# Editing a minibinder against a GRAM domain-containing protein

The target was a GRAM domain-containing protein from Gammaproteobacteria.

Target sequence: MESQTIKSTVAAVQNGVARADGKLSLTVSDLSFVPYNTQLGLGPYSIPRGEITKVEKCLGKGGGIMPVTRDALRITLDGGKQFEFILANPEDWLALLTA

Starting minibinder: DEEEEVDEEDLREARRWLIRRYRIARAVARRRGLSPRFRRYLAKLETIARRMSRAGDPRALERLIERFRALLSDFEEALRAALA

Predicted structure:
Amino acid sequence: MESQTIKSTVAAVQNGVARADGKLSLTVSDLSFVPYNTQLGLGPYSIPRGEITKVEKCLGKGGGIMPVTRDALRITLDGGKQFEFILANPEDWLALLTA
Amino acid sequence: DEEEEVDEEDLREARRWLIRRYRIARAVARRRGLSPRFRRYLAKLETIARRMSRAGDPRALERLIERFRALLSDFEEALRAALA
């Protein structure tokens, strides 16, 4: 079925100390991240929801220089690949992704 | 007319998250004695933050959020470079 956006927010993706702002969007079939700056090498990502095996809260790492925060999610896929997103109200996103 | 529905609750959540990010970056700059160096960034971000708190129209809030995020990202990168 064609995707209808269930939830969308400004977020950041993190990979170690690397961090990029973008838009995180959820449909019935996919979790998608589109970076605002395509030159940073972080994204875009399209994550089929059926491949997600675990979603858990994690720390926002602050790019290694800023203080850590408690506003991130770690998403684990089949095969062990992981994505981490820093965003508002991670609990609501956790609930949507695990429903 | 707007084809996409803007979720007002999502906008308010994004605003709070961005303000928290800003306050953290501002505190780092202050602690490192860098506030004068970045005074123009800080003044602009404070101005936009005040406008976001007063926005009653979701489209106006969304535009302010986009402006705030972009400027905040620039400030954070400049701050990282100064601290590196």

All structures and binding outcomes here were computed, and none was checked by experiment.

## R21Y, R69S and L79M

The first variant combined R to Y at position 21, R to S at position 69 and L to M at position 79, and its predicted affinity was lower. Binder R21, in helix 1, and R69, in helix 3, had both formed salt bridges with target D21. Y21 instead lay against target R19 and M66, S69 hydrogen-bonded to D21, and M79 touched target I65 rather than M66. The pose shifted, and binder E13 left target N89. Losing both salt bridges may have hurt, but no edit was isolated.

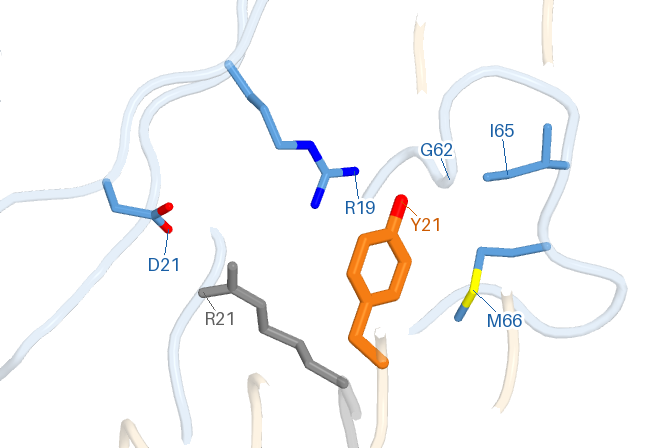
R21Y near target R19, D21 and M66, with the old side chain gray, the new one orange and target residues blue. Only one of the repeated predictions is pictured each time, with dashes for its possible hydrogen bonds; the text counts only contacts that most of the models share.

## R21H, I24A and I65T

Changing R to H at position 21, I to A at position 24 and I to T at position 65 was strongly disfavored by the calculation. No reliable placement emerged. Histidine, mostly neutral, was probably a poor partner for target D21, and alanine offered less surface than I24 had presented to target P67. Binder I65 had made no consistent contact. Any of the three could have contributed.

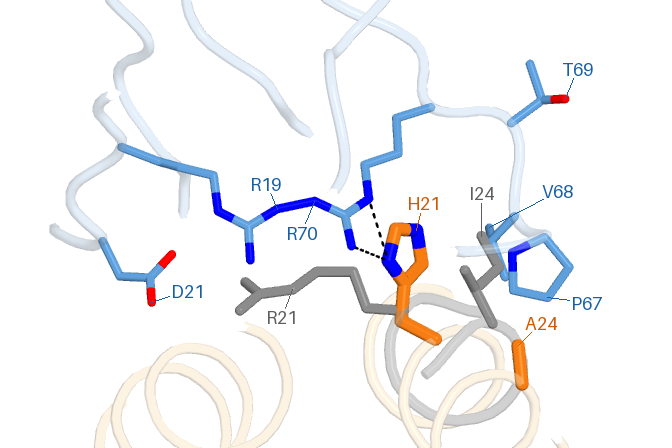
R21H and I24A with target R19, D21 and P67.

## A14H

Predicted affinity fell with A to H at position 14. The alanine, in helix 1, had only grazed target T9 and A88, whereas histidine hydrogen-bonded to T9 and pressed against T9 and V10. However, binder D10 lost its salt bridge to target K7, and binder W17 and R69 no longer packed against target D71 and V10, respectively. The ring seemed to gain contacts at its neighbors' expense.

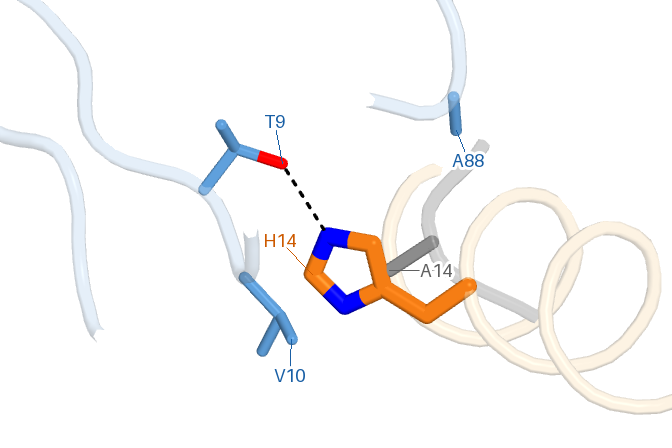
A14H beside target T9, V10 and A88.

## E9R

With E to R at position 9, predicted affinity was higher. The glutamate, early in helix 1, had no regular partner. Arginine formed a salt bridge with target D92, which apparently outweighed its proximity to the positive target K7. This variant became the parent sequence.

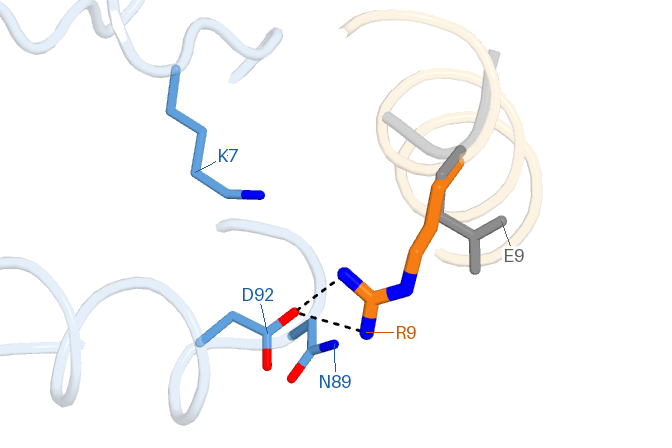
E9R with target K7, N89 and D92.

## E13Y

Substituting E to Y at position 13 gave much lower predicted affinity. Locally it looked harmless: tyrosine kept the hydrogen bond to target N89, packed against it and removed a negative charge near target D92. Elsewhere, binder E62 gained a salt bridge to target K23, but W17 lost its hydrogen bond to target D71 and V28 left target M66. The ring may have disturbed the seating of helix 1.

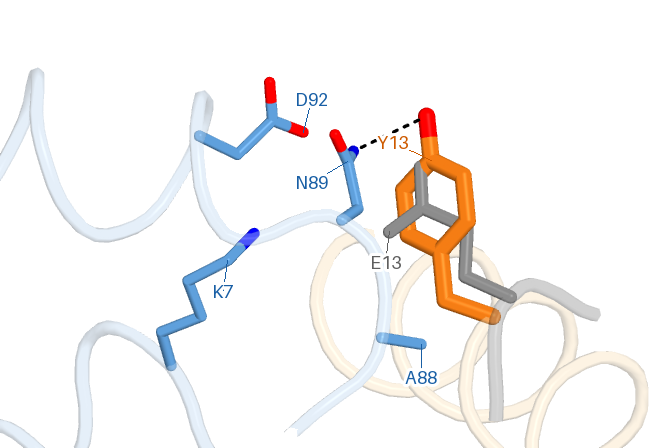
E13Y among target K7, A88, N89 and D92.

## R69Q

R to Q at position 69 left predicted affinity about the same. Like arginine, glutamine rested against target V10, D21 and Y36, but it exchanged the salt bridge for hydrogen bonds to D21, Y36 and the A11 backbone. The pose moved, and binder V28 and L79 came off target M66. A positive charge seemed dispensable here, though the edit was not kept.

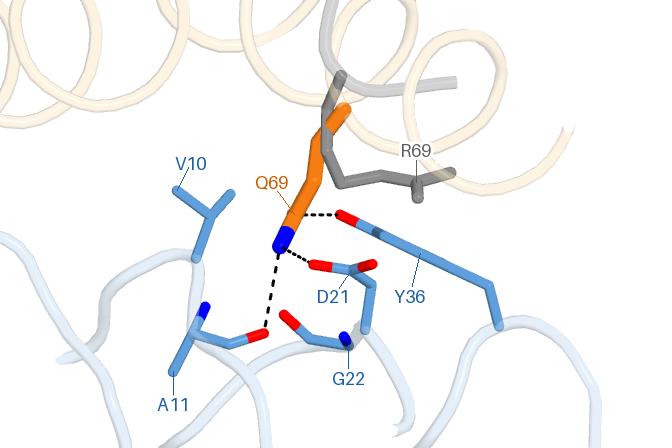
R69Q with target V10, A11, D21 and Y36.

## R21E

The calculation strongly disfavored R to E at position 21, and could not settle on a complex. Arginine had paired with target D21 despite the nearby positive target R19. Glutamate might have suited R19, but would have faced a like charge in D21, suggesting that the aspartate was the partner that mattered.

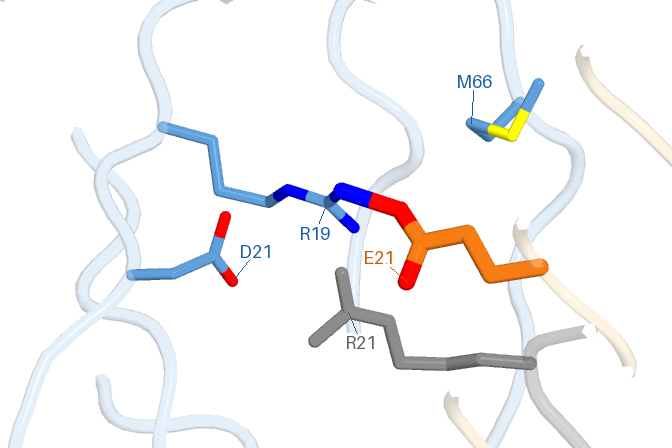
R21E near target R19, D21 and M66.

## V6W, L18V and R69W

Together, V to W at position 6, L to V at position 18 and R to W at position 69 lowered predicted affinity. Binder V6 had scarcely reached target I6, while W6 spread over target S8, T9, V10 and K23. Position 18 still just brushed V10. W69 packed against target V10, A11, D21 and Y36 and hydrogen-bonded to the A11 backbone, but could not form a salt bridge. The binder shifted, and its R21 also lost the bridge to D21, a plausible cost that could not be assigned to one edit.

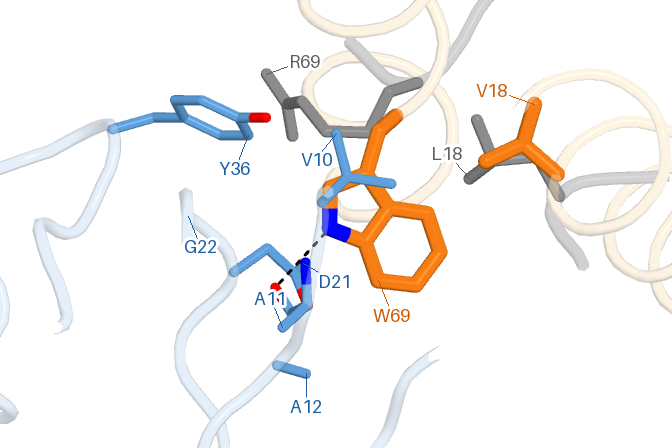
R69W and L18V with target V10, A11, D21 and Y36.

## R69Y

Predicted affinity dropped sharply with R to Y at position 69. Tyrosine retained arginine's packing, added target A11, and replaced the salt bridge with hydrogen bonds to target D21 and the A11 backbone. Binder V28 and L79 lost target M66, but that had also happened with glutamine. The contacts therefore did not explain the drop, although a rigid ring may have fitted poorly.

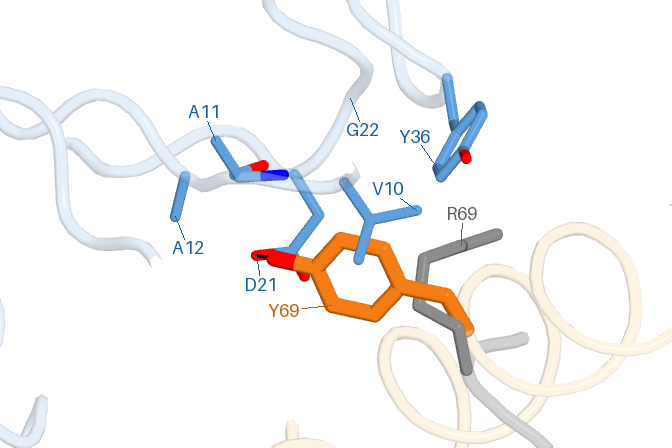
R69Y against target V10, A11, D21 and Y36.

## D10E, E13M and R21M

A variant carrying D to E at position 10, E to M at position 13 and R to M at position 21 was heavily disfavored by the calculation. Its binding mode was unresolved. All three edits altered polar contacts of helix 1, with target K7, N89 and D21, respectively. Glutamate preserved the charge at position 10, but the methionines could hardly reproduce the hydrogen bond and salt bridge, so they were the likelier culprits.

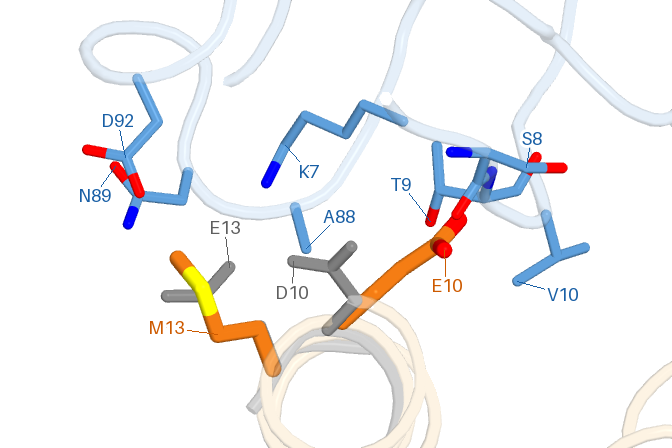
D10E and E13M, overlaid on the earlier design's pose, near target K7, N89 and D92.

## E4V, V6A and A84Q

Predicted affinity rose with E to V at position 4, V to A at position 6 and A to Q at position 84. These residues lay near the binder's ends, and none held a persistent target contact before or after. V6 merely gave up a glancing touch with target I6. The contacts offered no explanation, and all three edits entered the parent sequence.

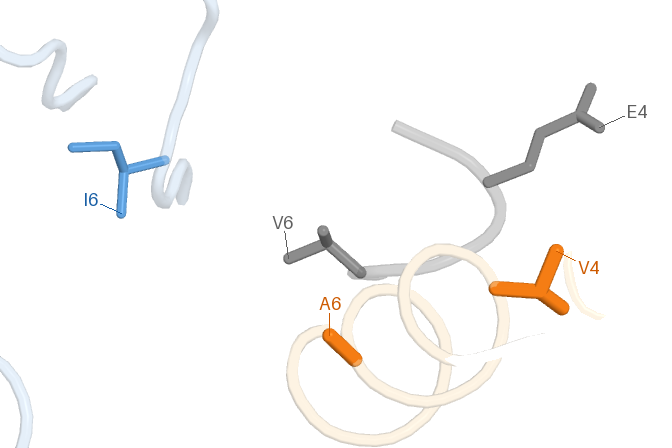
V6A and E4V with target I6.

## E5F

E to F at position 5 made no appreciable difference to predicted affinity. Phenylalanine reached target T9, where glutamate had no lasting contact, but this peripheral packing apparently added little. The parent sequence stayed as it was.

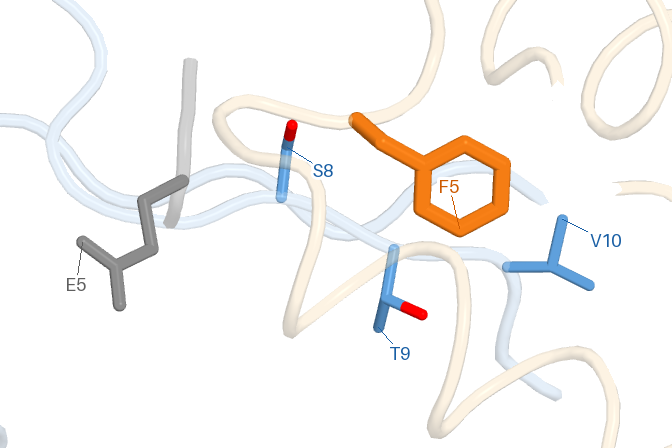
E5F near target S8, T9 and V10, with the old binder superposed on the new pose.

## R80I

The calculation was essentially indifferent to R to I at position 80, late in helix 3. Arginine had hydrogen-bonded to the backbone of target G63 and leaned on target I65. Isoleucine met target M66 instead, while binder Q84 picked up I65. Packing against this hydrophobic loop may have offset the lost bond. The edit was not retained.

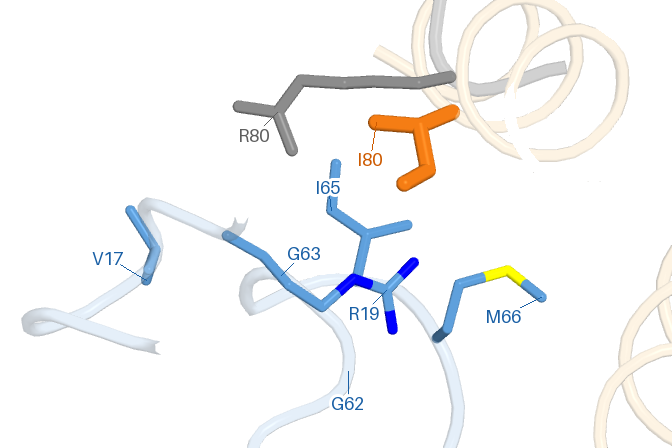
R80I beside target G63, I65 and M66.

## R20E

Predicted affinity held steady with R to E at position 20. Neither side chain consistently engaged the target, which probably explained why helix 1 tolerated charge reversal here but not one residue along. R20 stayed.

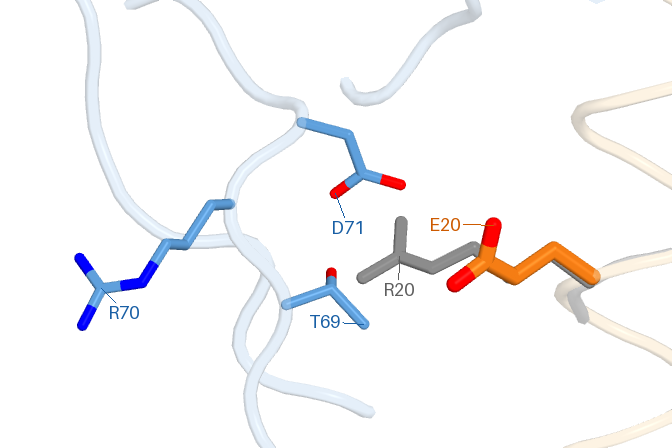
R20E with target T69, R70 and D71.

## R80Y

For R to Y at position 80, predicted affinity was far lower. Tyrosine lay against target G64 and I65 without the hydrogen bond to G63. Isoleucine had lacked that bond too, so ring bulk was the likelier problem. Farther away, binder W17 lost its hydrogen bond to target D71 and V28 slipped off target P67, despite new polar contacts from binder D10 and E62.

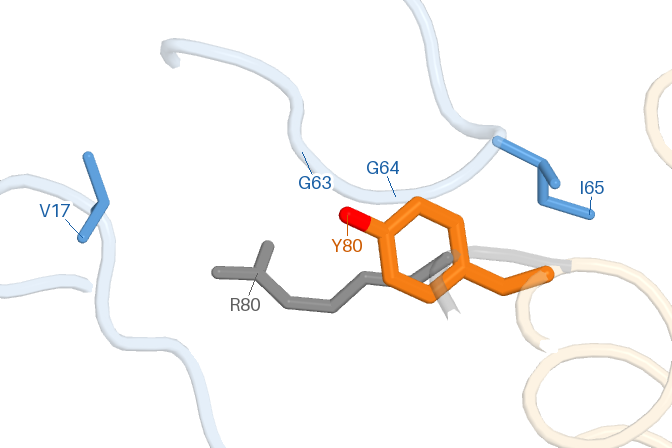
R80Y beside target G63, G64 and I65.

## R69S

On its own, R to S at position 69 was favored by the calculation and was kept. Serine still touched target V10 and Y36, with a hydrogen bond to D21 replacing the salt bridge. Binder I24 gained target M66 and E62 paired with target K23, while V28 lost target M66 and P67. A small polar residue may have let helix 3 settle more comfortably. The first variant had also carried this edit, but on a different parent sequence and with R21 and L79 replaced.

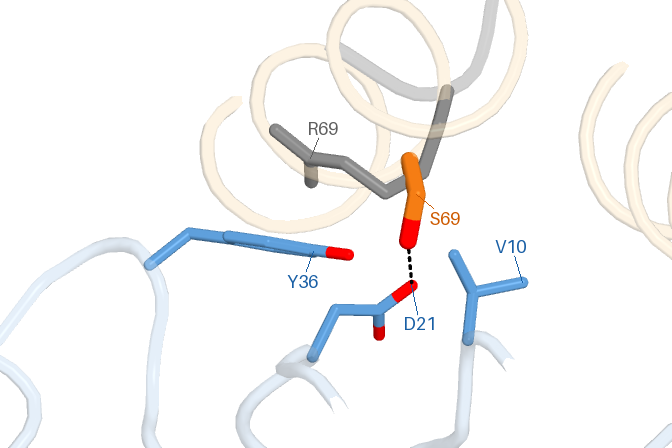
R69S with target V10, D21 and Y36.

## The resulting design

The best design carried E4V, V6A, E9R, R69S and A84Q. Its predicted affinity was far higher than at the start, and its interface was modelled with confidence.

Final sequence: DEEVEADERDLREARRWLIRRYRIARAVARRRGLSPRFRRYLAKLETIARRMSRAGDPRALERLIERFSALLSDFEEALRAALQ

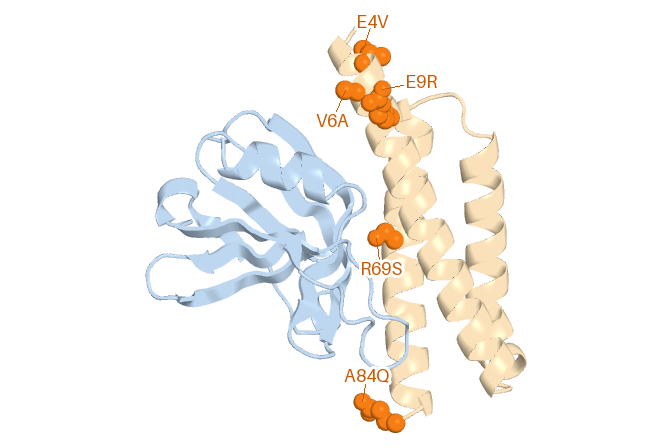
The final complex, with the target pale blue, the binder pale orange and side chains differing from the start as orange spheres.

## What this target wants

In helix 1, the predictions favor R21 paired with target D21, acidic D10 facing target K7, E13 bonded to target N89, and a small residue at position 14. W17, never edited, covered target V10, A11 and I86 to A88 and hydrogen-bonded to D71. Arginine was favored at position 9, although its bridge to target D92 was not a steady feature of the final model.

In helix 3, the predictions favor a small polar residue at position 69, against target V10, D21 and Y36. In the final model, binder E62 and E66 paired with target K23, and S73 and D74 hydrogen-bonded to the target D21 backbone and N37, respectively. The target's hydrophobic I65, M66 and P67 loop was covered largely by binder I24, A25, L79, R80 and L83, suggesting a need for aliphatic surface there.

The calculations argue against replacing R21, since every variant that did so fared worse, and against rings at binder positions 13, 14, 69 and 80, even when they add local contacts.